Tuning a nanobody against sirohydrochlorin cobaltochelatase

The starting design is a nanobody that sits against the strands and neighbouring loops of a Lactobacillaceae sirohydrochlorin cobaltochelatase. All structures and binding effects here are computed, not observed.

Target: MKTFEDYRRLVAFIKGMVPAKAEHSGLLLMGHGTADSAFTAYACLDHMLMGTGNYVGAVESYPDIDFEIQRLTNDGIQHVVMQPLMMVAGNHAHHDMASDSPTSWSSQLQAHGITADAKFIGLGEYPEIQQMYIDHLKQVM

Starting nanobody: QVQLVESGGGLVQVGGSLRLSCVVSGSISSNYTIGWYRQAPGKRREMVADIFASGYTDYAGSVKGRFTISRDNAKKTSYLQMNNVKPEDTGVYYCRLNTIDDYWGQGTQVTVSS

The two are predicted to dock like this:
């Protein structure tokens, strides 16, 4: 179950990860989900982060990289640090994010004049996110 | 096999400076990030600074303006220049090579005395 308060906590954490970004730089988080309820979460987070220099896109879901590139371009972003939104980074995140494949986000961003770096640390590796999961277990117990 | 070795830790007075080094050895893939982390007594390990293959850098808010991360790709070495150190900078400093396999160094102790 995902509540509005869960989204608020996650948004606050994302905003605090790099609170003073370099000019024309952004943080682009990569979701990798099913066609199920995951797409509503990604779109919700992306909308809640509007105007903060933080962006959320999704592989094989919505918002896709083409949509996020339009937003990045419209906001004047010229460089992004990409990072997995998933709890733990894995081989799929590395391939989809930073490989030489023309479908990787790095390749697609570069093709639109946006330079990209990758950080292979999923949000689930942060103690603050782990604490959110612990808090949910205590609520159900 | 990939190994990371930190050096340069020690005792430094408040307001002083210290430079840490991290040497990466072994065979590694291209396009990797080097990060510096620290762990104070009784606290969780926290990010201090990252430097990406592009040369782009990120800093924790508590160190921005005081610490500078750099890298020398020819020497496979990252440096963390710590200026105007504070008591809260005391801890074990680790370098991290962020690839799929995620490597950590052994750590080097930094102690800031008043």
């Amino acid at each position: 179950m995902k509540t509005f308060e869960d989204y608020r906590r996650l948004v606050a954490f994302i905003k605090g990860m790099v609170p003073a970004k370099a000019e024309h730089s952004g943080l682009l988080l990569m979701g990798h989900g099913t066609a199920d309820s995951a797409f509503t979460a990604y779109a919700c987070l992306d909308h809640m982060l509007m105007g903060t220099g933080n962006y959320v896109g999704a592989v094989e879901s919505y918002p896709d990289i083409d949509f996020e590139i339009q937003r990045l371009t419209n906001d004047g972003i010229q460089h992004v640090v990409m990072q997995p939104l998933m709890m733990v980074a894995g081989n799929h995140a590395h391939h989809d994010m930073a490989s030489d494949s023309p479908t990787s986000w790095s390749s697609q961003l570069q093709a639109h004049g946006i330079t990209a770096d990758a950080k292979f640390i999923g949000l689930g590796e942060y103690p603050e996110i782990q604490q959110m999961y612990i808090d949910h277990l205590k609520q159900v117990m | 096999q990939v190994q990371l070795v930190e050096s340069g830790g020690g005792l430094v007075q408040v307001g002083g400076s210290l430079r840490l080094s991290c040497v990466v050895s072994g065979s590694i893939s291209s396009n990797y990030t080097i990060g510096w982390y620290r762990q104070a007594p009784g606290k969780r390990r926290e990010m201090v600074a990252d430097i990406f293959a592009s040369g782009y850098t990120d800093y924790a808010g508590s160190v921005k303006g005081r610490f500078t991360i750099s890298r020398d790709n020819a020497k496979k070495t990252s440096y963390l220049q710590m200026n105007n150190v504070k008591p809260e900078d005391t801890g074990v400093y680790y370098c991290r090579l962020n690839t799929i396999d995620d490597y950590w160094g052994q750590g080097t102790q930094v102690t800031v005395s008043s």

Numbering runs sequentially along each chain, with no antibody scheme. In CDR2, F52 and Y56 cover the target's V81, S54 hydrogen bonds to its D117, and D50 forms a salt bridge with its K119. In CDR3, R96 pairs with the target's E125 and N98 hydrogen bonds to its F120 backbone. Every substitution is in the nanobody, and each mutant is compared with the template, the best design so far.

Problem: What does N31Y+F52N+S54R+Y56W do?

Solution: Predicted affinity falls, and the mutant cannot be placed reliably. It alters both rings over the target's V81 and the serine bonded to its D117, so no single substitution can be blamed.

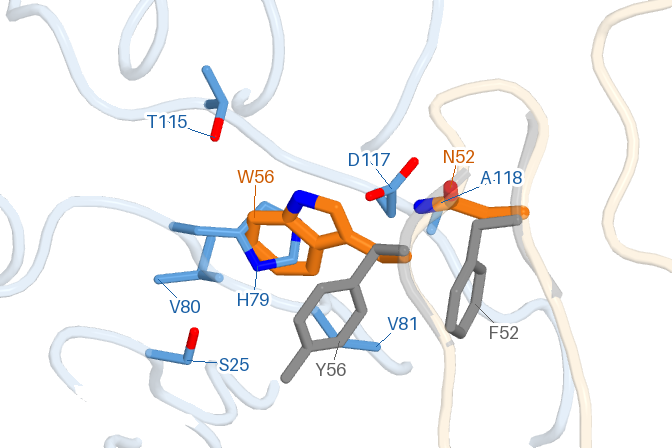
Y56W and F52N overlaid on the template's pose near the target's H79, V81 and D117, with old side chains gray, new ones orange and target residues blue. Only one of the repeated predictions is pictured each time, with dashes for its possible hydrogen bonds; the text counts only contacts that most of the models share.

Problem: How does F52G+Y56R+D58T+I100N compare?

Solution: It scores below the template, with no dependable pose. Losing both aromatic rings plausibly uncovers the target's V81, though the residues touching its V18, N91 and H94 change too.

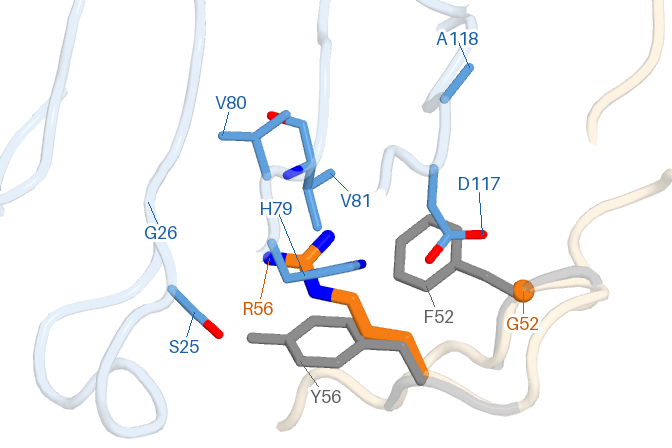
Y56R and F52G overlaid on the template's pose near the target's H79, V81 and D117.

Problem: What about Y56E alone?

Solution: Predicted binding is reduced and the pose becomes uncertain. Y56 lies against the target's H79 and V81, where a charged glutamate is probably a poor replacement for a broad ring.

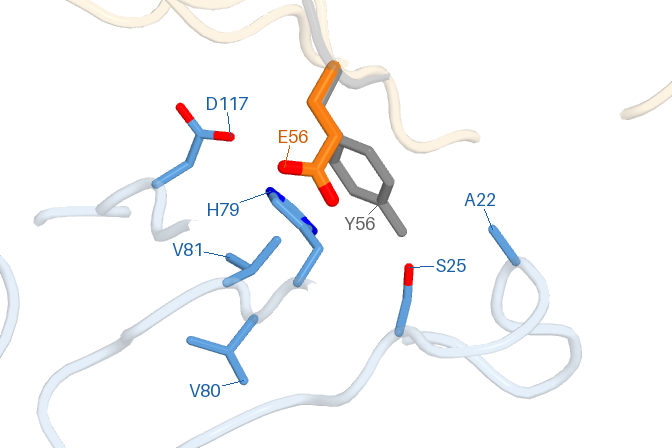
Y56E overlaid on the template's pose near the target's H79 and V81.

Problem: How does Y56L+N98S fare?

Solution: The pair is expected to reduce affinity, and no clear pose emerges. Leucine removes the ring at the target's H79 and V81, while serine may be too short to reach its F120 backbone. Either could matter.

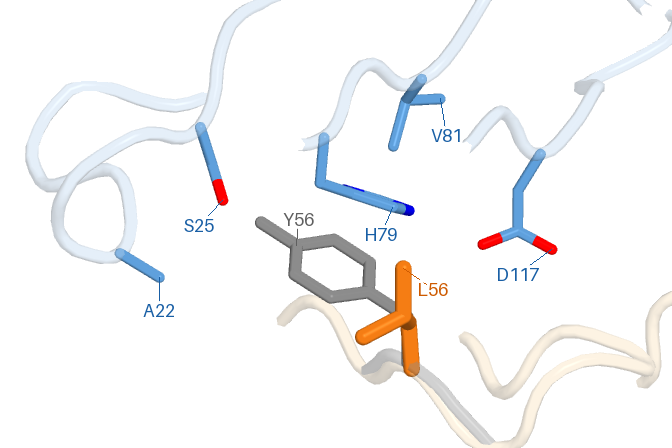
Y56L overlaid on the template's pose near the target's H79 and V81.

Problem: And Y56L by itself?

Solution: Predicted affinity falls, again without a reliable pose. Hydrophobicity alone seems insufficient against the target's H79 and V81, perhaps because leucine lacks tyrosine's reach and flat face.

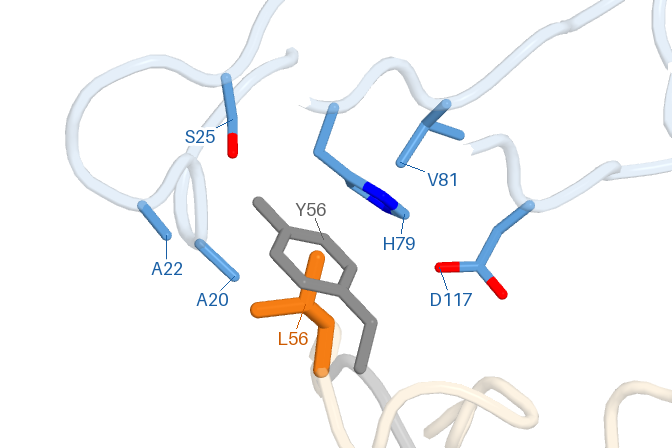
Y56L near the target's A22, S25, H79 and V81.

Problem: What happens with F52E+I100Y?

Solution: The mutant scores below the template and its placement is uncertain. Glutamate replaces a ring touching the target's V81 and D117, and might repel that aspartate. Tyrosine adds bulk where I100 meets the target's N91 and H94. The effects cannot be separated.

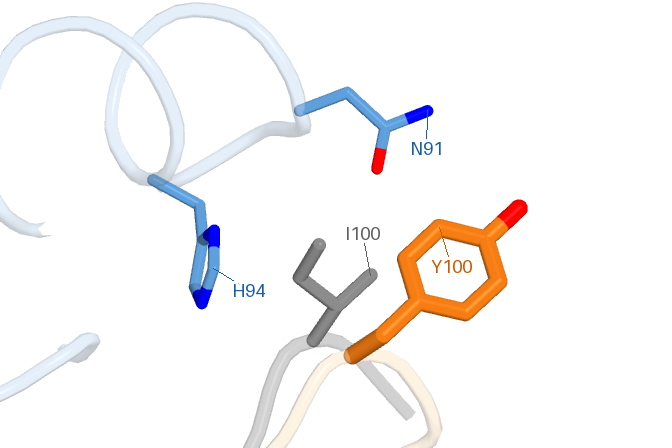
I100Y overlaid on the template's pose near the target's N91 and H94.

Problem: What is the effect of N31H+D101G?

Solution: Predicted binding is improved, and this becomes the template. Neither position touches the target steadily, before or after. Elsewhere, the S54 backbone gains a hydrogen bond to the target's D117, while N98 loses contact with its I121. These shifts do not clearly explain the gain.

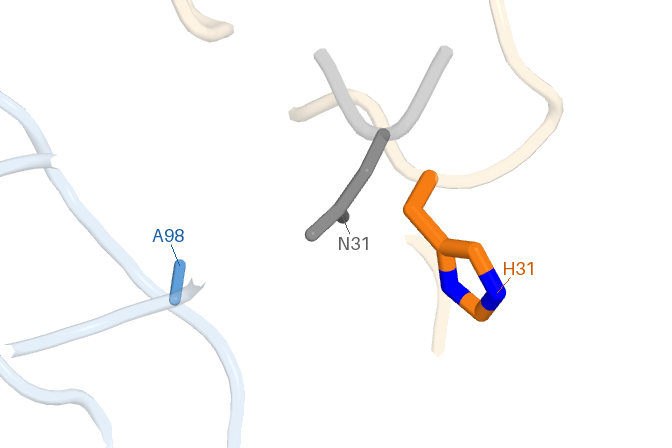
N31H near the target's A98.

Problem: Where does Y56F+I100R land?

Solution: It scores below the new template, without a trustworthy pose. Y56, now against the target's A22, S25 and H79, loses its hydroxyl, and a long cation replaces the isoleucine beside the target's H94. The cause is unresolved.

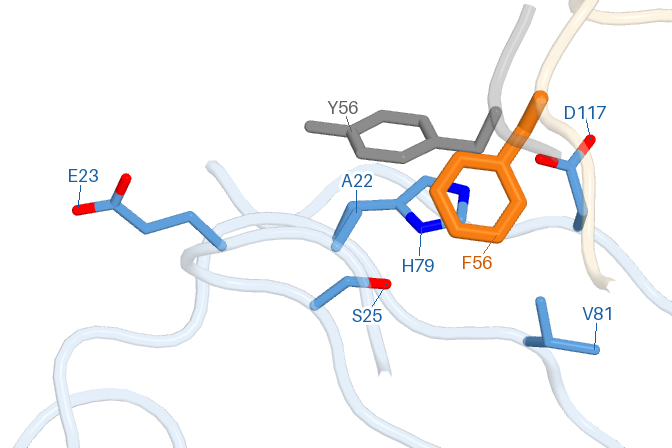
Y56F near the target's A22, S25 and H79.

Problem: What follows from Y56W+N98G?

Solution: Predicted affinity falls sharply, and the pose is unclear. Tryptophan may crowd the target's A22, S25 and H79, while glycine removes the side chain that bonds to its F120 backbone.

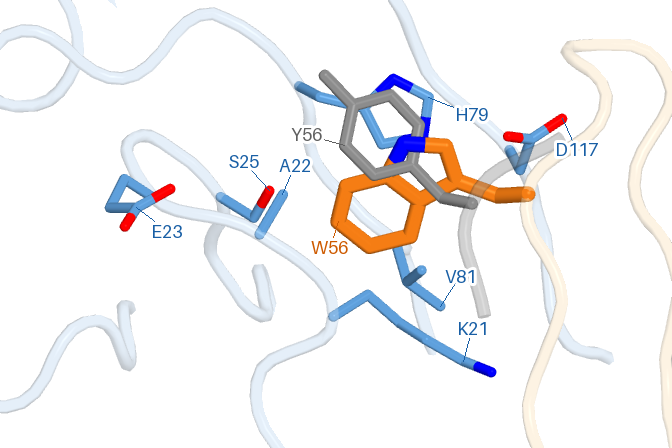
Y56W near the target's A22, S25 and H79.

Problem: What does T33V do?

Solution: It is expected to enhance affinity greatly, and it is carried forward. T33 only grazes the target's A118 in the template, whereas V33 rests against its K119. Trading a hydroxyl for a methyl probably suits the hydrocarbon stem of that lysine. H31 also engages, touching the target's A98 and F120 and hydrogen bonding to its S106, which suggests that CDR1 as a whole seats better.

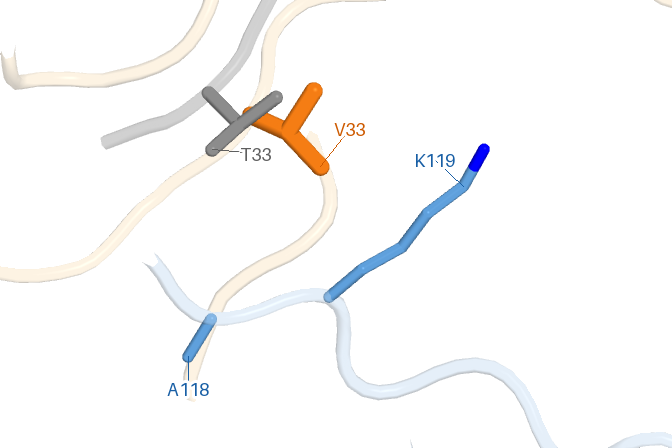
T33V beside the target's A118 and K119.

Problem: How does S29G+Y56F+D58I+I100R perform?

Solution: Predicted affinity rises, making this the template. Contact partners stay the same: F56 meets the target's S25, H79 and V81, I58 its V18, and R100 its H94, while position 29 has no steady partner. Isoleucine plausibly suits that valine better than aspartate does, but nothing isolates it. Y56F+I100R scored below an earlier template, so its effect appears to depend on the surrounding sequence.

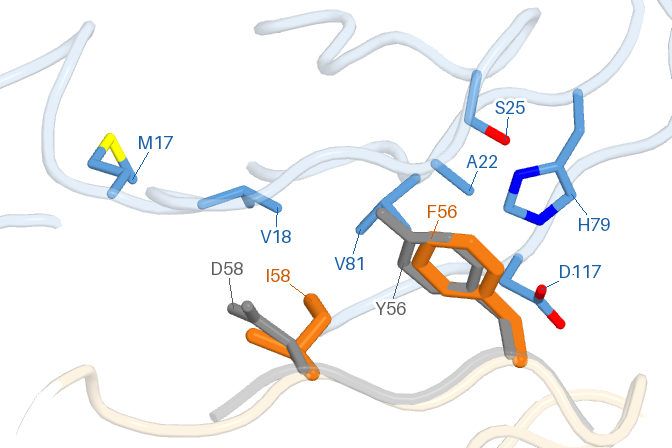
Y56F and D58I near the target's V18, S25, H79 and V81.

Problem: What about N98L?

Solution: Predicted binding is reduced. N98 hydrogen bonds to the target's F120 backbone and touches F120 and I121, whereas leucine cannot make that bond and leans on the target's K119 instead. F56 gains contact with the target's A22, but H31 loses its contact with the target's F120, F52 its contact with A118, and R44 its hydrogen bond to Q130. The asparagine amide seems to help align the wider interface.

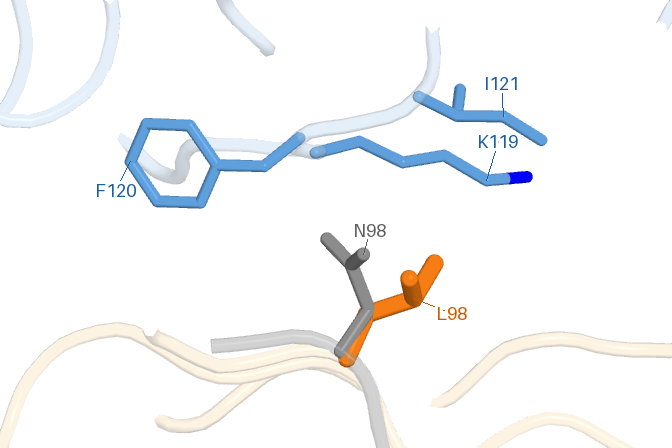
N98L beside the target's K119, F120 and I121.

Problem: How does D50V+D102E compare?

Solution: It scores far below the template, with no settled pose. Valine removes the salt bridge to the target's K119, and glutamate extends a negative charge already close to its E125. Both are plausible costs.

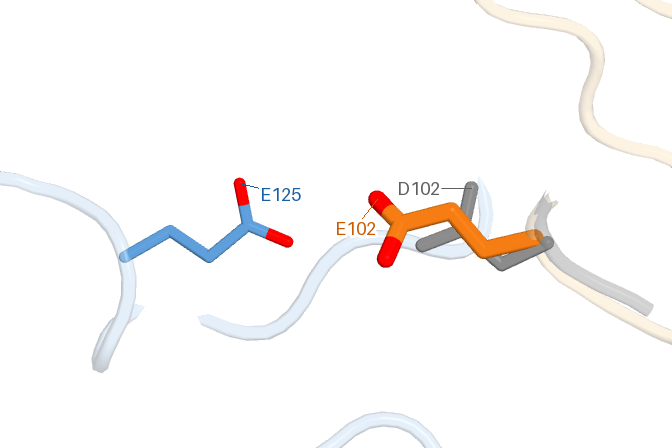
D102E overlaid on the template's pose near the target's E125.

Problem: What comes of S54T+F56Y?

Solution: Predicted binding is improved, and both substitutions are kept. T54 retains serine's side-chain and backbone hydrogen bonds to the target's D117 and adds close packing, presumably through its methyl. Y56 keeps the ring contacts with the target's S25, H79 and V81, and now also touches A22 and hydrogen bonds to its backbone. The two share the credit.

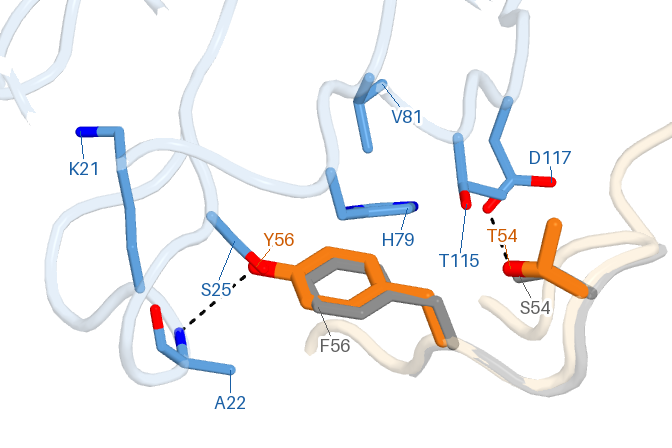
F56Y and S54T near the target's A22, S25, H79, V81 and D117.

Problem: What does N98A+T99S do?

Solution: Predicted affinity drops steeply, and the placement is unreliable. Alanine cannot make N98's side-chain bond to the target's F120 backbone. T99 only brushes the target's H94 and F120, so N98A is the likelier cause, though it is not tested alone.

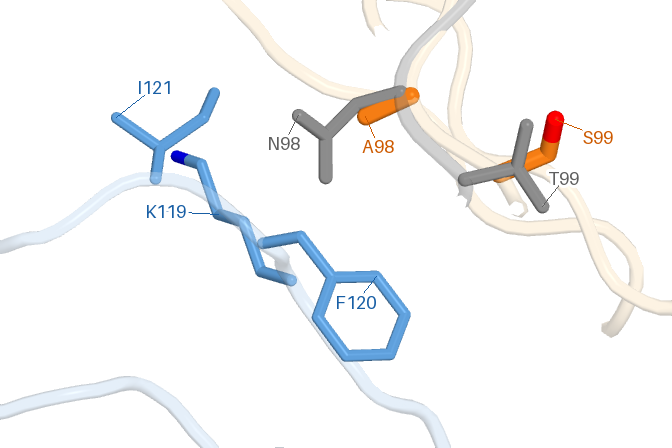
N98A and T99S near the target's K119, F120 and I121.

The best design is the template left by S54T+F56Y. It carries S29G+N31H+T33V+S54T+D58I+I100R+D101G relative to the start, and has a confidently modelled interface and far better predicted binding.

Final nanobody: QVQLVESGGGLVQVGGSLRLSCVVSGSIGSHYVIGWYRQAPGKRREMVADIFATGYTIYAGSVKGRFTISRDNAKKTSYLQMNNVKPEDTGVYYCRLNTRGDYWGQGTQVTVSS

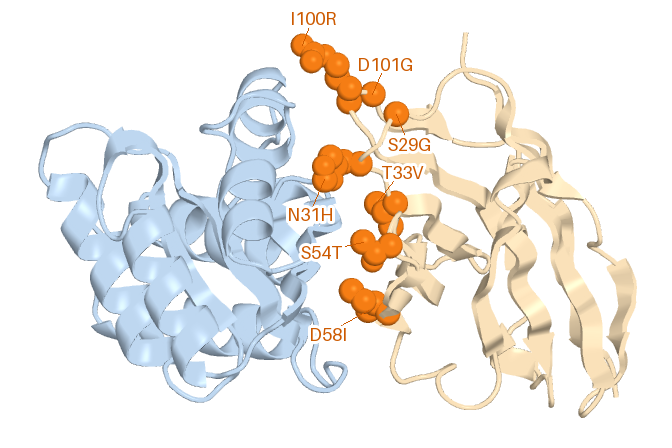
The final complex, with the target pale blue, the nanobody pale orange and side chains that differ from the start as orange spheres.

The predictions favor a binder that follows the target from D117 to I121. That means a small hydroxyl residue at 54 for D117, aspartate at 50 and valine at 33 for the charge and stem of K119, and asparagine at 98 for the F120 backbone. Over the target's V81, they favor phenylalanine at 52, though it is only replaced in combinations, and tyrosine at 56, with phenylalanine workable in one setting.

Around this core, H31 meets the target's S106, I58 its V18 and R100 its H94, although none is tested alone. The unvaried R96 and R44 bond to the target's E125 and Q130.

The predictions argue against glutamate or leucine at 56 and against losing the amide at 98. On the weaker evidence of combined substitutions, they also disfavor tryptophan at 56, losing the ring at 52, and removing the acid at 50 while lengthening the one at 102.